The starting design was a 112-residue nanobody that sat against its target, a Rap1a immunity protein domain-containing protein from Variovorax, mainly through CDR2, with help from the framework and the other two CDRs. Nothing was tested at the bench: every structure and every effect on binding came from a model.

Target sequence: MKTIFLVAALFSSTAFATKPVISVYEGLPCRTVLEHRRDGSVRAQLHQYARGYISAYNTYNAQRIYPDLSEKMVVDYVVKHCRKNPGYGTLNAIRSMAIELGAADLPRTKEP

Starting nanobody: EVQLVESGGGLVQAGGSLRLSCVASGIIIGNHNMAWYRQPPGNERDWVATIGKDLIVYADSVKGRFTVSRDNAKNTLYLQMNSLEPEDTATYYCWDITNRIWGQGTLVTVSS

Here is the predicted structure of the unmutated complex.
Amino acid sequence: MKTIFLVAALFSSTAFATKPVISVYEGLPCRTVLEHRRDGSVRAQLHQYARGYISAYNTYNAQRIYPDLSEKMVVDYVVKHCRKNPGYGTLNAIRSMAIELGAADLPRTKEP
Amino acid sequence: EVQLVESGGGLVQAGGSLRLSCVASGIIIGNHNMAWYRQPPGNERDWVATIGKDLIVYADSVKGRFTVSRDNAKNTLYLQMNSLEPEDTATYYCWDITNRIWGQGTLVTVSS
Repeated sequence: MKTIFLVAALFSSTAFATKPVISVYEGLPCRTVLEHRRDGSVRAQLHQYARGYISAYNTYNAQRIYPDLSEKMVVDYVVKHCRKNPGYGTLNAIRSMAIELGAADLPRTKEP
Repeated sequence: EVQLVESGGGLVQAGGSLRLSCVASGIIIGNHNMAWYRQPPGNERDWVATIGKDLIVYADSVKGRFTVSRDNAKNTLYLQMNSLEPEDTATYYCWDITNRIWGQGTLVTVSS
């Protein structure tokens, strides 16, 4: 009874290695932001993260978001969000901010 | 059935003030992300201000002069416009970001 199936079982362990790796940058931890909200480096990182997120959205979407993304606006929003959700990364805050600015998808994804 | 109706537009001299209203019917907008846009004569619609759950943002050209607010009891979005300039002349539209519904528009004319 068949040593050949042992080779097949070893071959199936390589199927795990072919699964796509999905990597999402979650941003600074909310705890870091809450502790260091006055630090210029932390503020600049949040600001550039928000700008990058909105830029990527605008690149791929028909409806674009053109608000003033000042450093102060971004930091104030993220701090407020982080106080409610201190265990999360700031990606959740930036996504929520983008939705409020108009990043909700248009209902066109239902194609027959 | 679902409508957003703007009012409060008119002719005003530079330096004057107006308050625009956007009354919703057929939907409740109290927890919606809402915006004001304007379309100057012969131009595309420009973003003016956004009000969401946790943010209020303004275009640079109106900061310090315009204030967006809402009254949930009246199902109404407001735009208080102070220190009006001729460049503010446009048809003003409210936009329900959440539902993707435009209002009908109200004309504001600012004379020199």

Residues are numbered sequentially along each chain. In CDR2, binder Asp54 formed salt bridges with target Lys80 and Lys84, although it also lay near the like-charged Glu100. Binder Leu55 rested on target Tyr77, Glu100 and Leu101, and binder Val57 on target Met73. The framework met a target loop, with binder Trp47 against Tyr66 and Pro67 and binder Lys63 paired with Asp68. In CDR3, binder Ile97 and Arg100 touched target Gly102 and Ala104, respectively. Each variant below changed the binder and was compared with the current lead, at first this design.

With T50G, D54N and V57A, all in CDR2, predicted binding improved greatly. Gly50 only grazed the target, as Thr50 had. Asn54 traded the salt bridges for hydrogen bonds to target Lys80 and Glu100, removing a likely repulsion from the latter, and Ala57 lay on target Leu101 where valine had met Met73. Binder Tyr37 gained contacts with target Gln63 and Arg64, and binder Trp47 with Ile65. Smaller side chains may have let the surfaces settle closer, though no one change could be credited. This variant became the current lead.

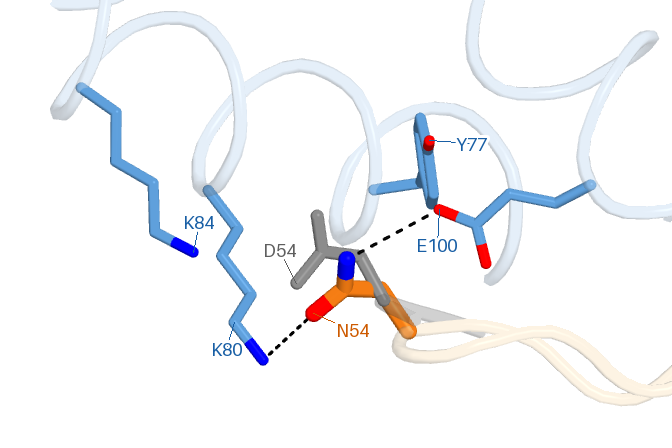
D54N beside target Tyr77, Lys80, Lys84 and Glu100, with the old side chain gray, the new one orange and target residues blue. Throughout, dashed lines are the polar contacts of just the one model drawn; the text counts only contacts that most of the models share.

For the I97D variant, the computed result was a large loss of binding relative to the current lead. Binder Ile97 had rested on target Gly102, whereas with aspartate the model could not place the nanobody reliably. A carboxylate is costly to strip of water, and this spot probably offered no compensating partner. Isoleucine stayed.

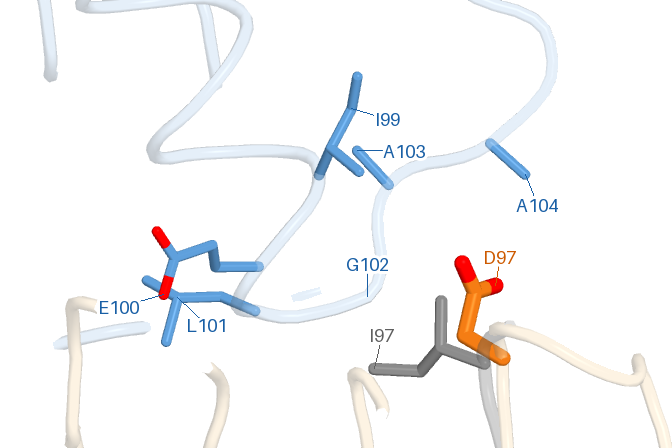
I97D overlaid on the lead's pose, near target Glu100, Leu101 and Gly102.

I51T, L55W and Y58F rendered the binder far less potent in the prediction, and no dependable pose emerged. Binder Ile51 had hardly met the target, Leu55 had nestled against target Tyr77, Met97 and Leu101, and Tyr58 had shared a backbone hydrogen bond with target Asp68. Phenylalanine can make the same backbone bond, so the bulk of tryptophan was a likelier culprit, though it was not tested alone. None was kept.

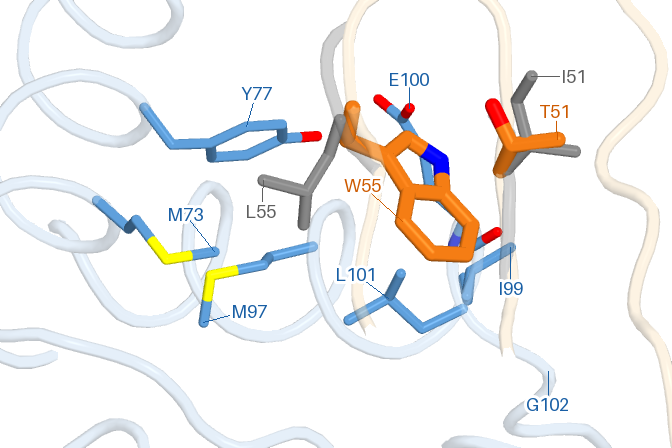
L55W and I51T overlaid on the lead's pose, with target Tyr77, Met97 and Leu101.

Owing to I51A, the modelled complex strengthened. Alanine at this CDR2 position only brushed target Glu100, just as isoleucine had, but a salt bridge appeared elsewhere, between binder Glu44 and target Arg64. The local contacts did not explain the gain, which may have come from a small shift in how the nanobody sat. Ala51 was carried forward.

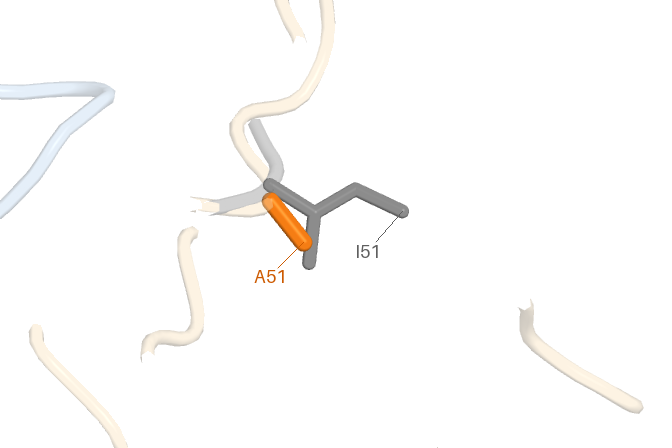
I51A, with no target residue close enough to be drawn.

With G50W and A51H, predicted binding suffered badly. Binder Gly50 and Ala51 had only skimmed target Leu101 and Glu100, and with rings in their place the docking became uncertain. Light contact need not mean spare room, and these side chains probably crowded the target or the nanobody itself. The lead was unchanged.

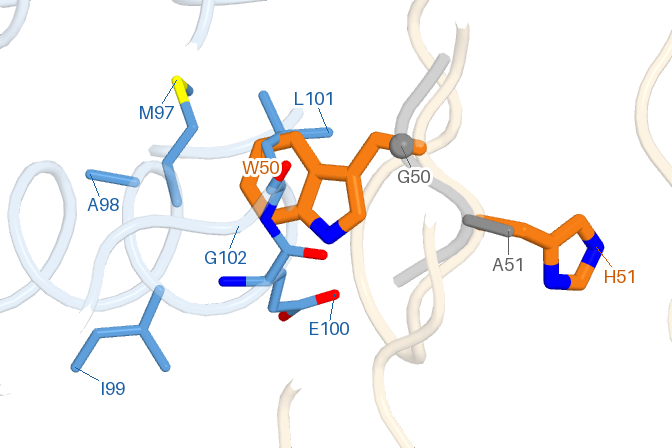
G50W and A51H overlaid on the lead's pose, near target Glu100 and Leu101.

The Y58G and A59T variant showed a loss in computed binding. Binder Thr59 pressed on target Tyr66 more fully than alanine had, but Gly58 lacked the backbone hydrogen bond from Tyr58 to target Asp68. Binder Lys63 also stopped resting on Asp68, and binder Leu55 drew away from target Met97. Glycine's flexibility may have loosened the strand that aligned these contacts. Both changes were dropped.

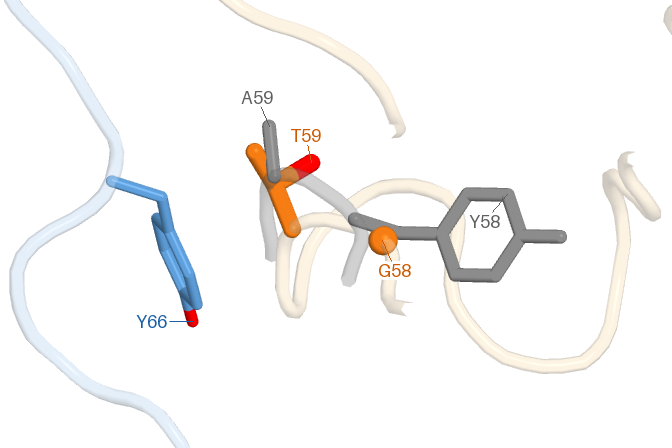
Y58G and A59T beside target Tyr66.

G50A, A51S and G52R left the binder far weaker by prediction, without a trustworthy pose. All three original residues had lain lightly against target Glu100 or Leu101. Arginine near a glutamate looks attractive on paper, but it needs space that a glycine site may not have. The three effects could not be separated, and the lead stood.

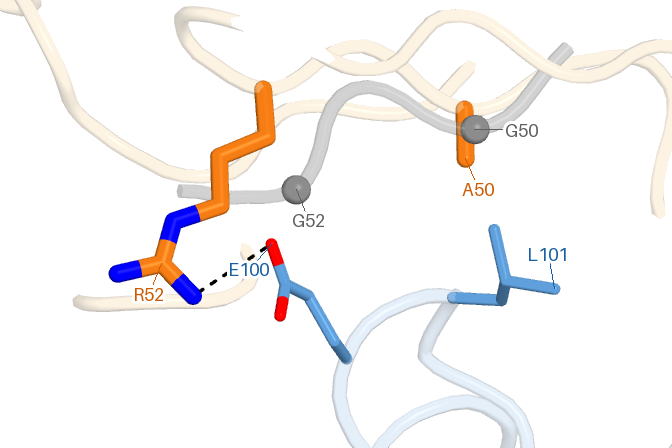
G52R and G50A with target Glu100 and Leu101.

Owing to I97E and R100F in CDR3, the predicted complex weakened sharply. Binder Glu97 touched target Ile99 and Gly102 but lost isoleucine's contact with Leu101. Binder Phe100 lay against target Arg108, giving up the salt bridge that arginine had made with Asp105 in the lead. Contacts shifted elsewhere too, and binder Asn54 lost its side-chain hydrogen bond to target Glu100. As with I97D, an acid seemed poorly suited to this nonpolar spot, though either change could have contributed. Neither was retained.

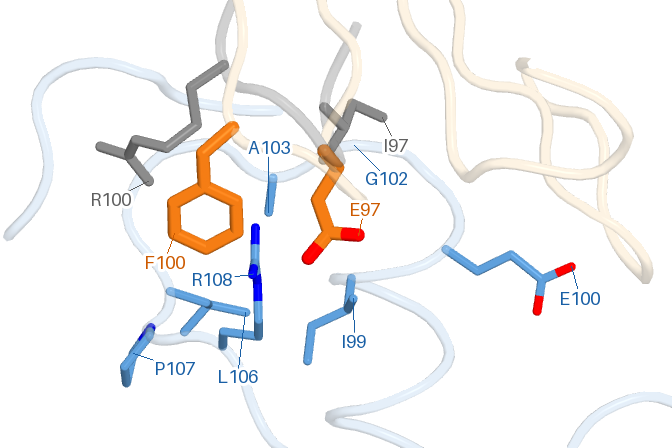
I97E and R100F among target Ile99, Gly102 and Arg108.

With A35Y in CDR1 and K53S in CDR2, computed binding fell steeply. Where alanine had just reached target Leu101, Tyr35 hydrogen-bonded to the backbone of Ile99, Glu100 and Gly102. Binder Ser53 kept lysine's backbone bond to target Glu100. However, binder Asn33 lost its contact with target Glu100, and binder Ala57 and Ile97 lost theirs with Leu101. The tyrosine may have wedged the surfaces apart, a reminder that new hydrogen bonds can cost existing packing. The variant was set aside.

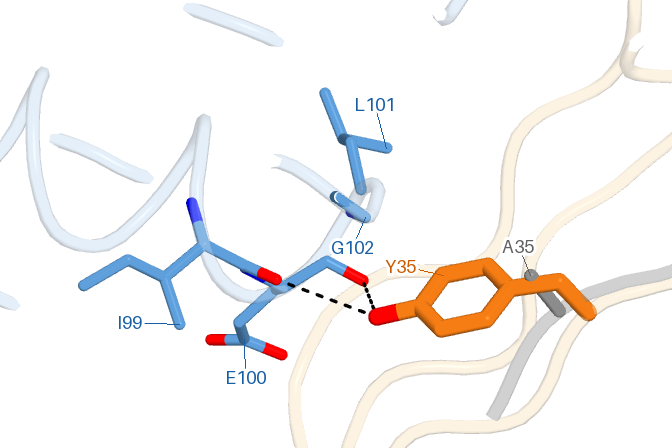
A35Y against target Ile99, Glu100, Leu101 and Gly102.

For G52I, L55V and I97H, the result was a heavy loss in predicted binding, with no settled placement. The changes added bulk beside target Glu100, shortened the side chain that had spanned target Tyr77, Met97 and Leu101, and put a polar ring where isoleucine had covered Leu101 and Gly102. Any of these might have spoiled the fit, and none was adopted.

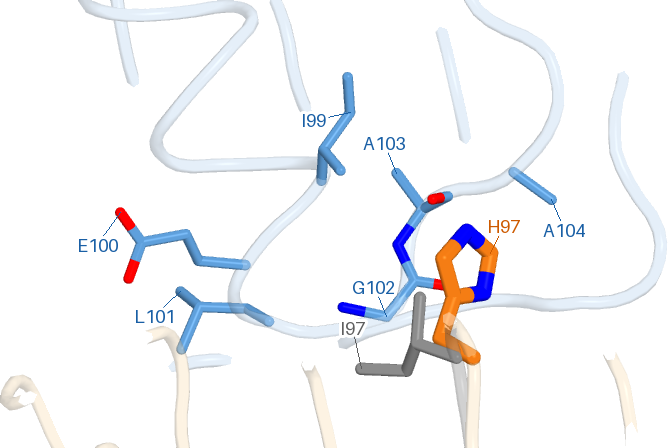
I97H overlaid on the lead's pose, near target Leu101 and Gly102.

I97M and R100F made the binder much less potent in the model, again leaving its pose in doubt. Methionine preserved the nonpolar character of Ile97, though with a longer reach, while phenylalanine could not replace the salt bridge from binder Arg100 to target Asp105. Both variants containing R100F had fared poorly, but each also altered position 97, so the blame remained shared. The lead held.

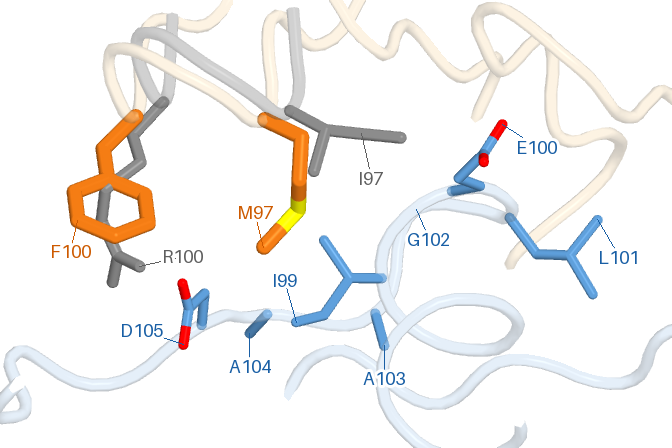
I97M and R100F with target Leu101, Gly102 and Asp105.

With N31D, the modelled complex stayed about as strong as before. Neither asparagine nor aspartate at this CDR1 position made lasting contact with the target, so the added charge presumably had little to act on. Asn31 remained.

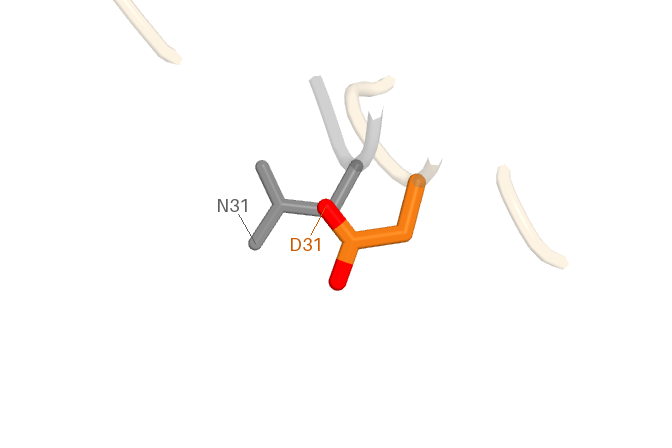
N31D, with no target residue near enough to appear.

With G50R and L55V, predicted binding suffered severely, and no reliable pose was found. A long, charged side chain replaced the glycine beside target Leu101, and valine offered less reach toward target Tyr77 and Met97 than leucine had. Crowding, lost packing or both could have been responsible. The changes were discarded.

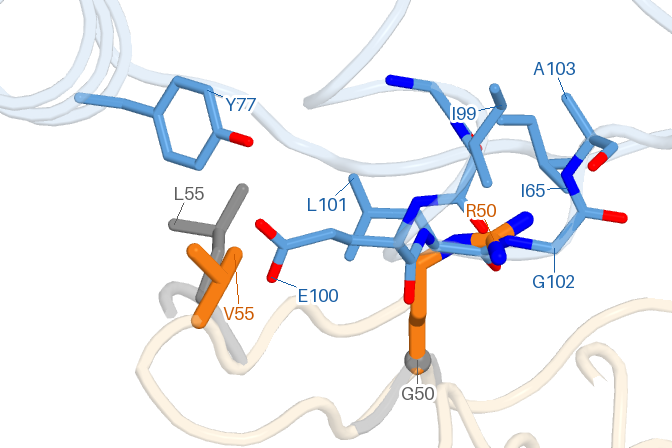
L55V and G50R overlaid on the lead's pose, with target Tyr77, Glu100 and Leu101.

For W95Y and I97A in CDR3, the computed result was a gain in binding over the current lead. Tyr95 rested on target Gln63 as tryptophan had, and Ala97 kept the contact with target Gly102 while releasing Leu101. Binder Asn33 gained a hydrogen bond to the backbone of target Ile99. The two smaller side chains may together have allowed a closer approach, and both were carried forward.

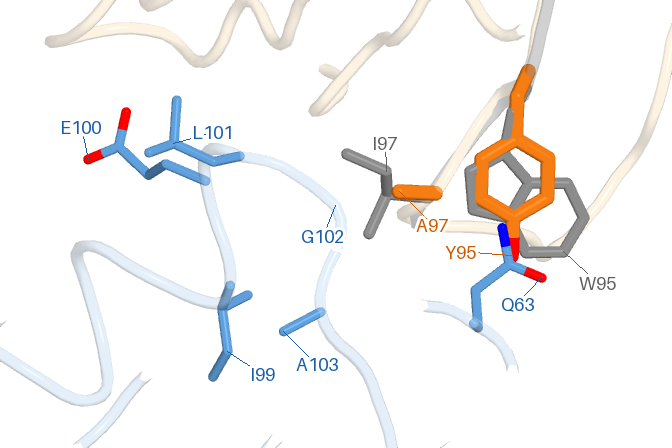
I97A and W95Y near target Gln63, Leu101 and Gly102.

N31D, tried on this new lead, rendered the binder neither more nor less potent by prediction. As before, neither side chain engaged the target steadily, and asparagine was kept.

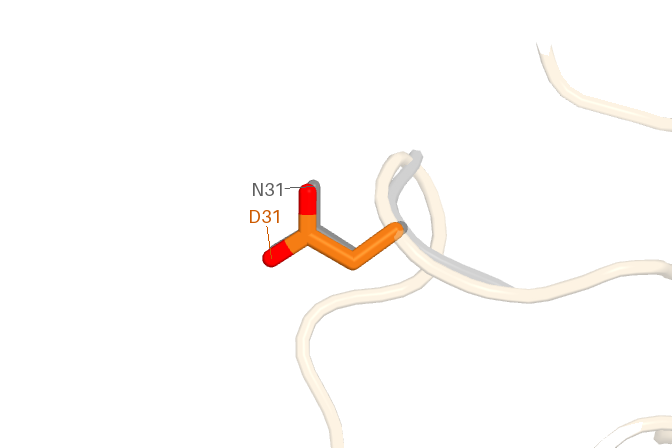
N31D in the updated design, with no target residue within drawing range.

Owing to G52S and N54L, the predicted complex weakened greatly. Binder Gly52 had shared a backbone-to-backbone hydrogen bond with target Glu100, and serine bonded to that residue differently. Binder Leu54 lay on target Tyr77 and Lys80 but lacked asparagine's hydrogen bonds to Lys80 and Glu100. Farther off, binder Tyr37 exchanged its bonds to target Gln63 and Arg64 for one to Gly102, and binder Asn33 let go of target Ile99. The nanobody seemed to have shifted as its polar anchors changed, and the variant was not kept.

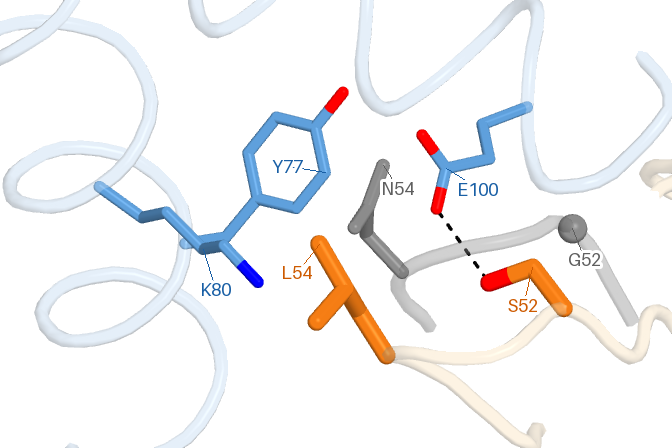
N54L and G52S beside target Tyr77, Lys80 and Glu100.

With N54D and L55I, predicted binding improved. Restoring aspartate brought back the salt bridges to target Lys80 and Lys84, while Ile55 kept leucine's contacts with target Tyr77, Met97 and Leu101 and added Glu100. These gains apparently outweighed the loss of binder Asn33's bond to target Ile99 and two like-charge approaches, binder Asp54 to target Glu100 and binder Lys53 to target Lys84. Both changes were kept, though their separate contributions were unknown.

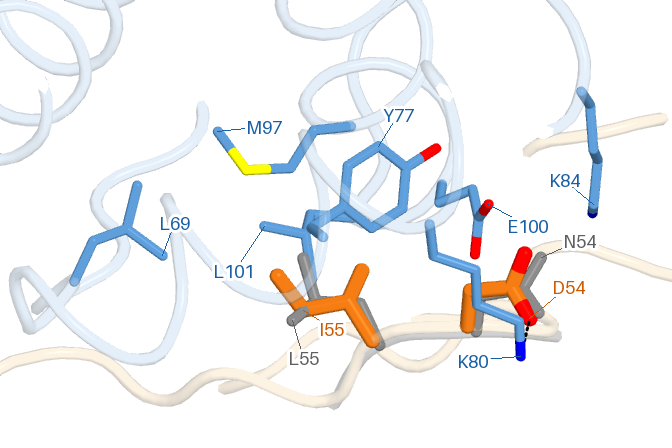
N54D and L55I among target Tyr77, Lys80, Lys84, Met97, Glu100 and Leu101.

That variant was the best overall, with a confidently modelled interface and far better predicted binding than the start, from which it differed by T50G, I51A, L55I, V57A, W95Y and I97A.

Final nanobody: EVQLVESGGGLVQAGGSLRLSCVASGIIIGNHNMAWYRQPPGNERDWVAGAGKDIIAYADSVKGRFTVSRDNAKNTLYLQMNSLEPEDTATYYCYDATNRIWGQGTLVTVSS

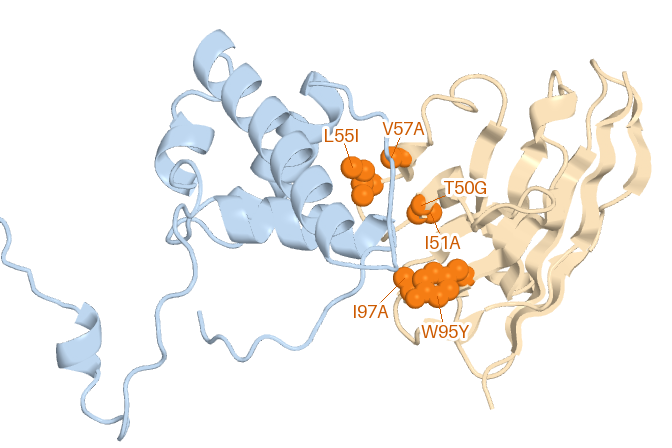
The whole final complex, with the target pale blue, the binder pale orange and side chains that differ from the start as orange spheres.

The predictions favored a close fit around target Glu100, Leu101 and Gly102, made with small binder residues: glycine at 50 and 52 and alanine at 35, 51, 57 and 97. Position 55 suited leucine or isoleucine against the nonpolar patch of target Tyr77, Met97 and Leu101. Position 54 suited a short polar side chain facing target Lys80, and both aspartate and asparagine appeared in improved designs. The target loop from Gln63 to Asp68 provided a second anchor, held by aromatic residues at binder 37, 47 and 95, the backbone of binder Tyr58, and salt bridges from binder Glu44 and Lys63.

The predictions disfavored an acid at binder position 97, most clearly aspartate. With less certainty, since the changes came in groups, they also argued against bulk at 35 or 50 to 52, leucine at 54, tryptophan or valine at 55, glycine at 58 and phenylalanine at 100. Overall, they favored filling the nonpolar patch, pairing the charges around it and leaving room for the target's backbone to come close.